# Minibinder against the Actinomycetes FAS1-like dehydratase domain-containing protein

Target, FAS1-like dehydratase domain-containing protein: MHELEAQFEQFVGEVAEPPRVARYAVNEAMIRNWVEAHDDRNPVYVDRDAARATGRDDLICPPAMITTWVMQGYRRWREVQQLRAEGQQESHAYSRLLALLDDHGFTSVVATGQEQEYLRELHPGDRVTCHFTIESISPLKRTGLGLGCFITLRKRYVDQRDELVVDERFVILRFNPGSKEIA

Starting binder design: MEIDPLLKFLILFVLAISQEFVGFKGSKKKIVKDKNGNIISTTLKGNDDYSEEETELQKEIIEFM

Predicted starting complex, target first:
């Protein structure tokens, strides 16, 4: 146990995976679909005159849409699934951390938290890139799901000028489901 | 069991954009606004009550995201 935890240090602060670049710019059509689906009636998302009345130059993107812009498409998702079925793995730090945990029986995962801080607004035409780092890994802890550790990924979303738009912490628990009964 | 790949992708996509992946059974959401009503932060916190099926789905959602 302590020897596994000693190996966590090599991952902390590392780039978790390559940056994800948005497939397309922030755009009004996607914003309209999102606000309709969420019944969000804030006029600054859809009415330029309303946005300008608040001191903005254009519509703004709802902050909660931030992850939508950097999501992979179906073709890339299928490609990754096929590569994994063929036994190929990516070698970046997050994949190596997960392989280490798998090798020690911590094969299960749940998302336990997400915290987003919104620093700058996005407008139609802006392009988002997300940068990923492994911010922290907790010591092994006993939880209601079994023995495991908490991993915090830091996700920094920037615009086309490399200016920080959203700063996110995403927390997962990697645990051993077979250890739930062993206290 | 294998499900249709397109259906699986759509389920993962919907879960990701709905932000329902943290604590499927009613995660606690906190939104902080400034004095003008602009959203400045959000926090989602899951609960400890996950089913076995939910934990397997989580692995795919996290990899998807």
């Amino acid at each position: 146990m302590h020897e596994l935890e000693a190996q966590f240090e090599q991952f902390v602060g590392e780039v978790a995976e390559p940056p994800r670049v948005a497939r397309y710019a922030v755009n009004e059509a996607m914003i309209r679909n999102w606000v309709e689906a969420h019944d969000d009636r804030n006029p600054v998302y859809v009415d330029r005159d309303a946005a300008r009345a608040t001191g903005r130059d254009d519509l703004i993107c709802p902050p909660a849409m931030i992850t939508t812009w950097v999501m992979q498409g179906y073709r890339r998702w299928r490609e990754v699934q096929q590569l994994r079925a063929e036994g190929q793995q990516e070698s970046h730090a997050y994949s190596r951390l997960l392989a280490l945990l798998d090798d020690h029986g911590f094969t299960s995962v749940v998302a336990t938290g997400q915290e987003q801080e919104y620093l700058r607004e996005l407008h139609p035409g802006d392009r988002v890139t997300c940068h990923f780092t492994i911010e922290s890994i907790s010591p092994l802890k006993r939880t209601g799901l079994g023995l495991g550790c908490f991993i915090t990924l830091r996700k920094r979303y920037v615009d086309q000028r490399d200016e920080l738009v959203v700063d996110e912490r995403f927390v997962i628990l990697r645990f051993n489901p077979g250890s739930k009964e062993i206290a | 069991m294998e499900i249709d790949p397109l259906l699986k992708f759509l389920i993962l996509f919907v879960l990701a954009i709905s932000q329902e992946f943290v604590g499927f059974k009613g995660s606690k959401k906190k939104i902080v606004k400034d004095k003008n009503g602009n959203i400045i932060s959000t926090t989602l916190k899951g609960n400890d009550d996950y089913s076995e099926e939910e934990t397997e789905l989580q692995k795919e959602i996290i990899e998807f995201m």

Structures and effects on binding alike are computed with a structure prediction model; none of them has been measured.

## 1. F21L and I40L

Both substitutions are in the binder. F21, on helix 1, only brushes the target's A111. I40, on strand 2, pairs backbone to backbone with the target's Y118.

This variant is predicted to engage the target about as strongly as the starting design does, so the starting design stays the best so far. L21 has no steady contact with the target, while L40 keeps the backbone pairing with Y118. Isoleucine and leucine are similar in size and greasiness, which probably makes position 40 forgiving of this swap.

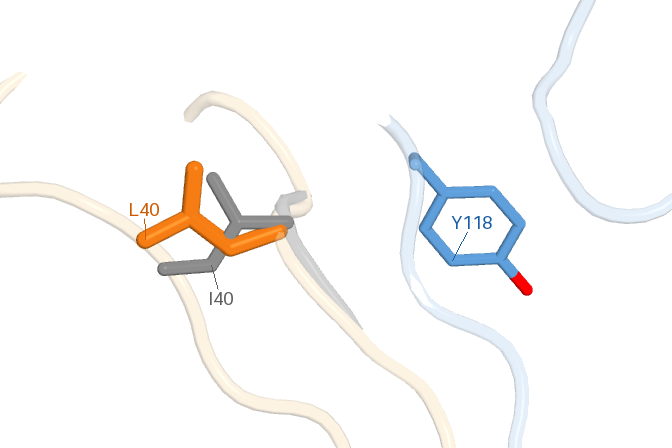
Close-up of I40L beside the target's Y118, with the old side chain in gray, the new one in orange and the target's residue in blue. The close-ups each come from a single predicted structure, whose polar contacts are dashed; the description keeps to bonds found in a majority of the models.

## 2. I17E and S41E

I17 sits on helix 1 against the target's M71. S41, on strand 2, lightly touches Q116, E117 and Y118 of the target.

Predicted binding worsens with I17E and S41E, and neither is kept. E17 now hydrogen-bonds to the target's W34, and E41 has no steady contact. The whole binder also shifts: its I31 pairs with Q114 and Q116 through the backbone and K30 rests on Q114, while N38 loses R56, I39 loses its packing on Y118 and I40 loses its pairing there. A likely factor is that a charged side chain suits the greasy spot by M71 poorly, though the two substitutions cannot be separated.

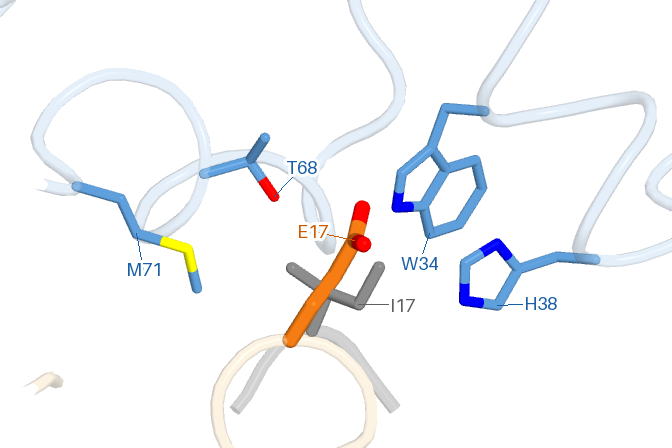
Close-up of I17E with the target's W34, H38, T68 and M71.

## 3. F9W and I40L

F9, on helix 1, lies against the target's G73, Y74 and W77. I40L returns from design 1, again at the strand position that pairs with Y118.

With F9W and I40L installed, the binder is predicted to prove equivalent to the best design so far, which is left unchanged. W9 keeps all three of F9's contacts, and its side chain adds a hydrogen bond to the backbone of the target's Q72. L40 still pairs with Y118. Both residues at position 9 are large and aromatic, which probably explains why one can stand in for the other; the extra hydrogen bond brings no visible gain.

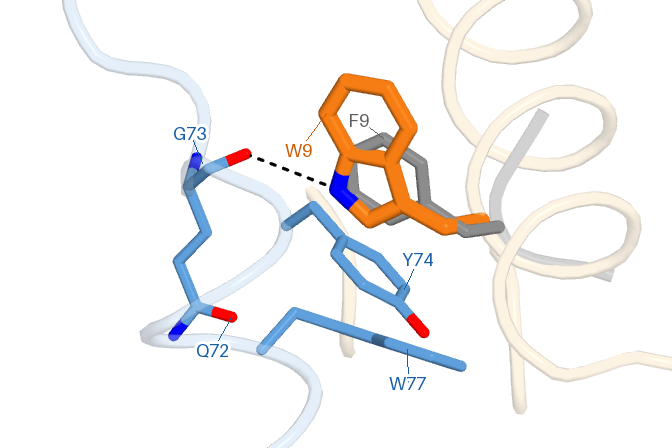
Close-up of F9W with the target's Q72, G73, Y74 and W77.

## 4. G23L and K59Y

G23, near the end of helix 1, barely reaches the target's A111. K59, on helix 2, packs against the target's V109.

From what the model says, G23L and K59Y together likely enhance binding, and both are carried forward in a new best design so far. L23 now packs on A111 and F170, and Y59 stays on V109. Elsewhere, the binder's Q19 gains a hydrogen bond to T67 and F24 gains packing on T112. The simplest inference is that leucine offers the target a greasy side chain where glycine has none, but the pair was tested together.

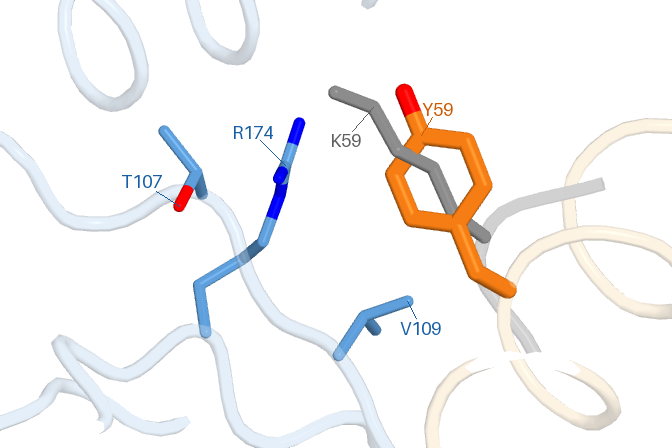
Close-up of K59Y with the target's T107, V109 and R174.

## 5. N36D and F64L

N36 is in a loop and has no steady contact with the target. F64, on helix 2, packs on the target's M71 and W77, and its backbone hydrogen-bonds to Q72.

Tried N36D with F64L; binding to the target drops, per the model, and the best design so far stands. D36 still touches nothing steadily. L64 keeps W77 and the backbone bond to Q72, and gains another backbone bond to R20, but it no longer packs on M71. The binder's I62 picks up F170. Leucine is smaller than phenylalanine and has no ring, so it probably covers this patch less well.

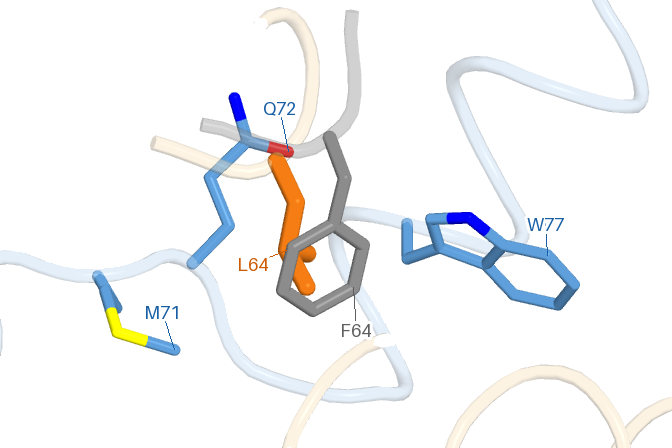
Close-up of F64L with the target's M71, Q72 and W77.

## 6. F9H and T42S

F9 is again the helix 1 residue against G73, Y74 and W77. T42, on strand 2, pairs with the target's Q116 through the backbone, and also hydrogen-bonds to Y118 and packs on it.

The F9H and T42S variant is predicted to engage the target less strongly than the best design so far, and is dropped. Both new residues keep the listed contacts of the old ones. I17 gains a backbone hydrogen bond to the target's H38, while D48 loses L145 and F64 loses M71. Histidine is more polar than phenylalanine, which may suit the greasy, aromatic surroundings of position 9 less well, but the share due to T42S is unknown.

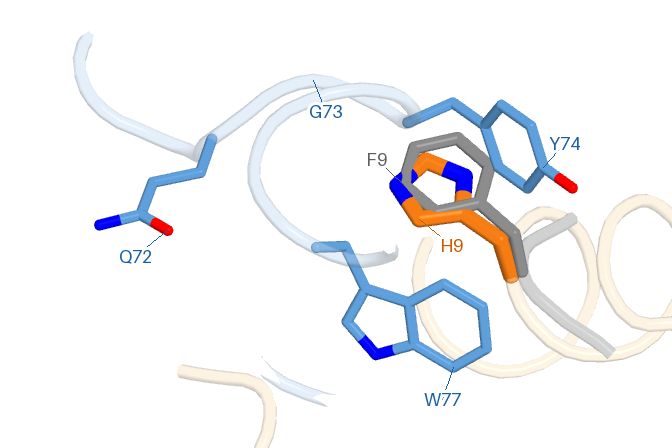
Close-up of F9H with the target's Q72, G73, Y74 and W77.

## 7. T42N and Y50M

T42 has the same role as before, bonded to Q116 and Y118. Y50, in a loop, packs on the target's V110.

Predicted binding with T42N and Y50M worsens, and the best design so far is unchanged. N42 keeps the backbone pairing with Q116 and the packing on Y118, but not the hydrogen bond to Y118. M50 still packs on V110. Further away, F24 loses T112, D48 loses L145 and M65 loses F170. Asparagine is more polar than threonine and may be less at ease against Y118's ring, though the contacts do not show which substitution matters more.

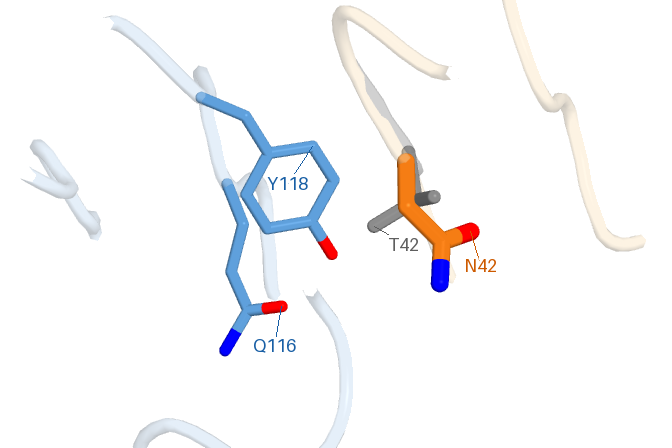
Close-up of T42N with the target's Q116 and Y118.

## 8. L12F and Y59E

L12, on helix 1, just grazes the target's W77. Y59, the helix 2 residue brought in by design 4, packs on V109.

With L12F and Y59E installed, the binder is predicted to prove inferior to the best design so far, so both are discarded. F12 makes more contact than L12 did, reaching G73, Y74 and W77, and E59 stays on V109. K8 gains Y74, and the backbone of A16 gains a hydrogen bond to T68. In exchange, P5 loses R78, L6 loses Y74 and F9 loses G73. Phenylalanine's bulk may crowd its neighbors on the helix, but the effect of Y59E is not isolated.

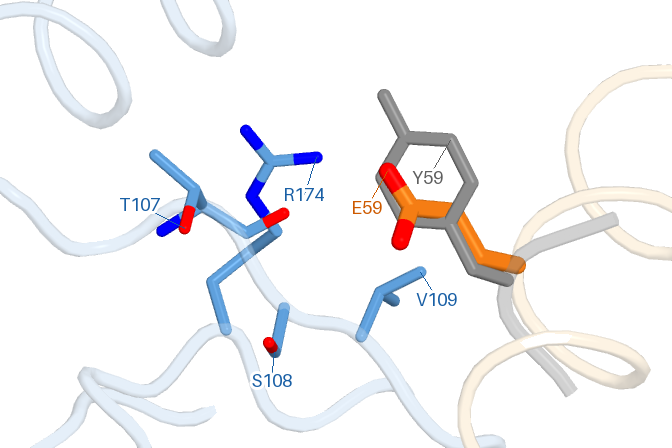
Close-up of Y59E with the target's T107, S108, V109 and R174.

## 9. S18L and D48L

S18, on helix 1, has no steady contact with the target. D48, in a loop, packs on the target's L145.

From what the model says, S18L and D48L likely enhance binding, and both join the best design so far. L18 now packs on H38, and L48 reaches T143, L145 and L173. A greasy side chain probably suits the two target leucines better than a charged aspartate does, though S18L may contribute as well.

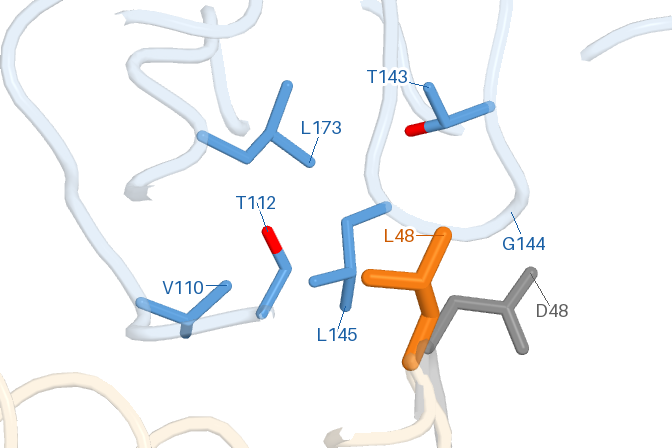
Close-up of D48L with the target's V110, T112, T143, G144, L145 and L173.

## 10. E20R and T42L

E20, on helix 1, has no steady contact with the target. T42 still pairs with Q116 and both bonds to and packs on Y118.

Tried E20R with T42L; predicted binding holds steady, and the best design so far remains as it was. R20 of the binder packs on the target's H38. L42 keeps the backbone pairing with Q116 and the packing on Y118, but gives up the hydrogen bond to Y118. Leucine's greasy side chain may make up for that bond by sitting well against the tyrosine, unless the new contact at H38 is what offsets it.

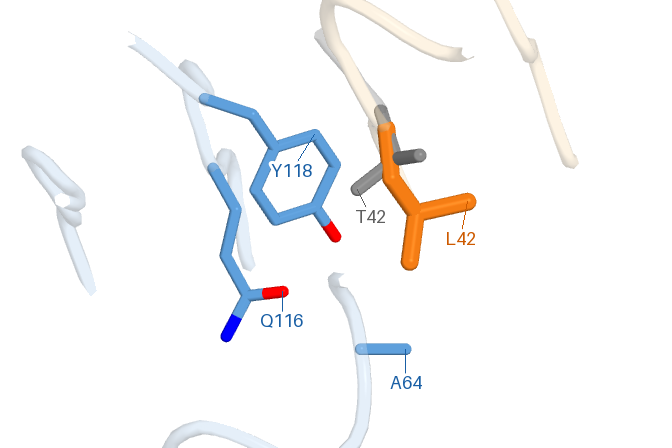
Close-up of T42L with the target's A64, Q116 and Y118.

## 11. F21Y and I39G

F21, on helix 1, now packs on the target's H38. I39, in the loop before strand 2, packs on Y118.

The F21Y and I39G variant is predicted to engage the target less strongly than the best design so far, and neither substitution is kept. Y21 still packs on H38, whereas G39 hardly meets Y118. Glycine has no side chain to offer the tyrosine, which is the likeliest reason, although F21Y is not ruled out.

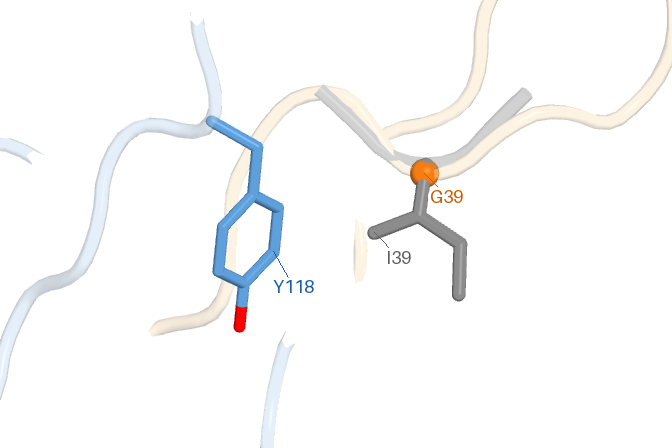
Close-up of I39G with the target's Y118.

## 12. A16G and F24S

A16, on helix 1, packs on the target's M71. F24, in the loop after that helix, packs on A111, T112, G113, Q114 and F170.

Predicted binding with A16G and F24S worsens by a large margin, so the best design so far stays put. G16 scarcely touches M71, and S24 has no steady contact at all. M65 also loses F170, while the side chain of Y50 gains a hydrogen bond to the backbone of A111. Serine is small and polar, and probably cannot replace the broad greasy contact of phenylalanine; A16G may add to the loss.

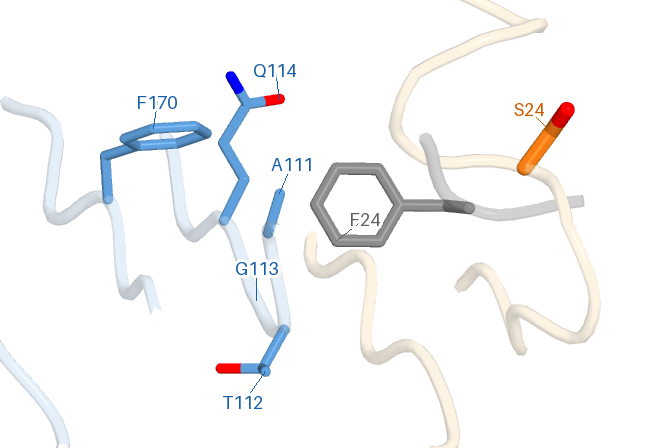
Close-up of F24S with the target's A111, T112, G113, Q114 and F170.

## 13. A16L and F24L

The same two positions change again: A16 against M71, and F24 across A111, T112, G113, Q114 and F170.

With A16L and F24L installed, the binder is predicted to prove far inferior to the best design so far, which is retained. L16 still packs on M71. L24 holds on to A111, T112 and G113 but loses Q114 and F170, and L23 loses F170 too. E20 gains H38 and F64 gains Q72. Leucine is greasy but smaller than phenylalanine, so it probably fills this site less completely, though the larger residue at position 16 could also do harm.

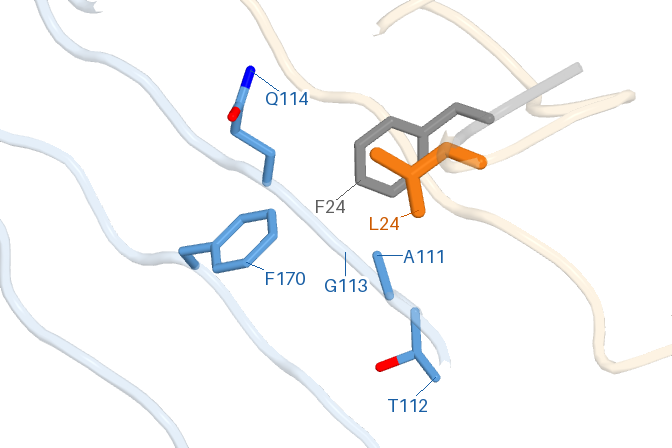
Close-up of F24L with the target's A111, T112, G113, Q114 and F170.

## 14. Q19Y and Y59K

Q19, on helix 1, hydrogen-bonds to the target's T67. Y59, on helix 2, packs on V109, and Y59K restores the lysine of the starting design.

From what the model says, Q19Y and Y59K likely enhance binding, and both go into a new best design so far. Y19 packs on T67 and Q114 and hydrogen-bonds to Q114. K59 stays on V109, and its side chain bonds to the backbone of T107, despite lying near the like-charged R174. L23 and M65 each lose F170, and T43 loses E115. Tyrosine's larger side chain, which can both pack and hydrogen-bond, is a plausible source of the gain, but Y59K could share in it.

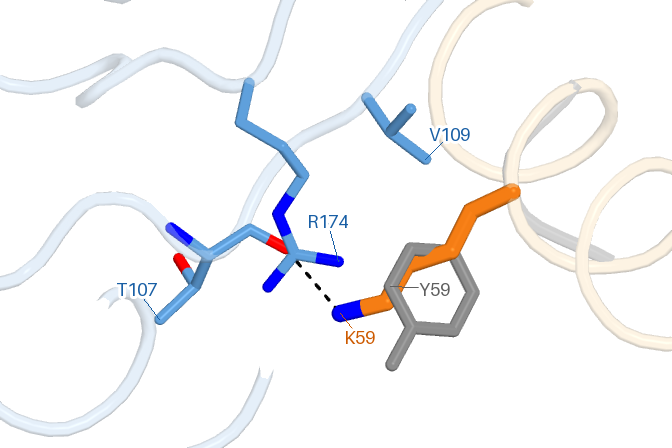
Close-up of Y59K with the target's T107, V109 and R174.

## 15. F21S and K59I

F21 packs on the target's H38 from helix 1. K59 packs on V109 and bonds to the backbone of T107 from helix 2.

Tried F21S with K59I; binding to the target drops, per the model, and the two are left out. S21 has no steady contact, and I59 packs on S108 and V109 without the bond to T107. T43 regains E115, but I17 loses its backbone bond to H38 and L18 loses A37. Serine is probably too small and polar to replace phenylalanine's packing on H38, while the loss of lysine's hydrogen bond may also count.

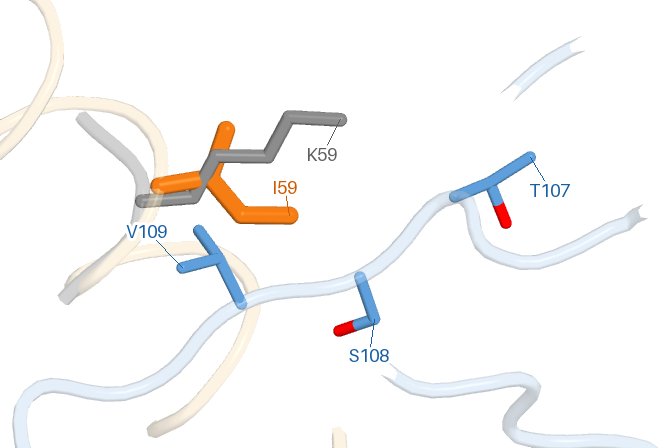
Close-up of K59I with the target's T107, S108 and V109.

## The best design overall

The best design is the one reached in design 14. It differs from the start by S18L, Q19Y, G23L and D48L, with K59 back as it began. It is predicted to bind far better than the starting design, and the model is confident in the interface.

Final binder design: MEIDPLLKFLILFVLAILYEFVLFKGSKKKIVKDKNGNIISTTLKGNLDYSEEETELQKEIIEFM

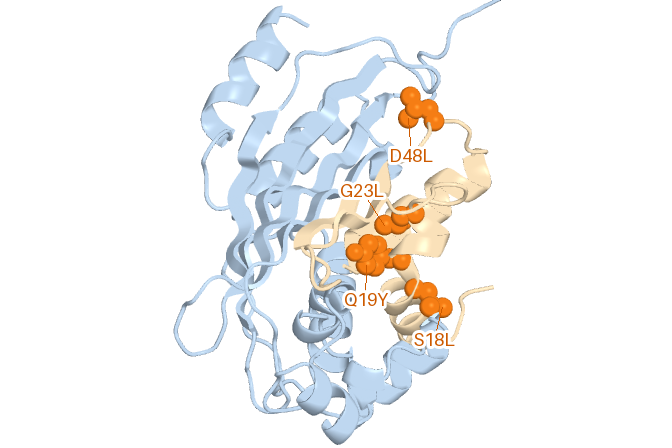
The whole final complex, with the target in pale blue, the binder in pale orange and the side chains that differ from the start as orange spheres.

## What this target wants from a binder

The predictions favor a greasy, partly aromatic helix 1 against the target's M71, Y74 and W77. Position 9 wants a large aromatic ring: tryptophan matches phenylalanine, while histidine appears in a weaker design. Position 17 probably wants to stay greasy, and position 64, on helix 2, seems to prefer phenylalanine to leucine. Further along helix 1, leucine at 18 and 23 and tyrosine at 19 all arrive in improved designs, though never alone.

F24 looks like a key anchor over A111 to Q114 and F170. Both replacements come with large predicted losses, but A16 changes each time as well, so keeping both residues is the cautious choice.

Strand 2 pairs with Q114, Q116 and Y118 through its backbone. Position 40 accepts leucine, and position 42 seems to tolerate leucine better than asparagine or serine. Next to them, I39 is best left with a side chain that can cover Y118. Leucine at 48 suits the greasy patch around L145.

On helix 2, lysine at 59 serves well beside V109 and T107; tyrosine also appears in an improved design, while glutamate and isoleucine appear only in weaker ones. E63 forms a salt bridge with the target's R84, a sensible charge match that no design here tests.

What to avoid is acid against M71, small or polar residues in place of F24, and glycine where a side chain should meet the target. Most of these lessons come from paired substitutions, so testing them singly is the natural next check.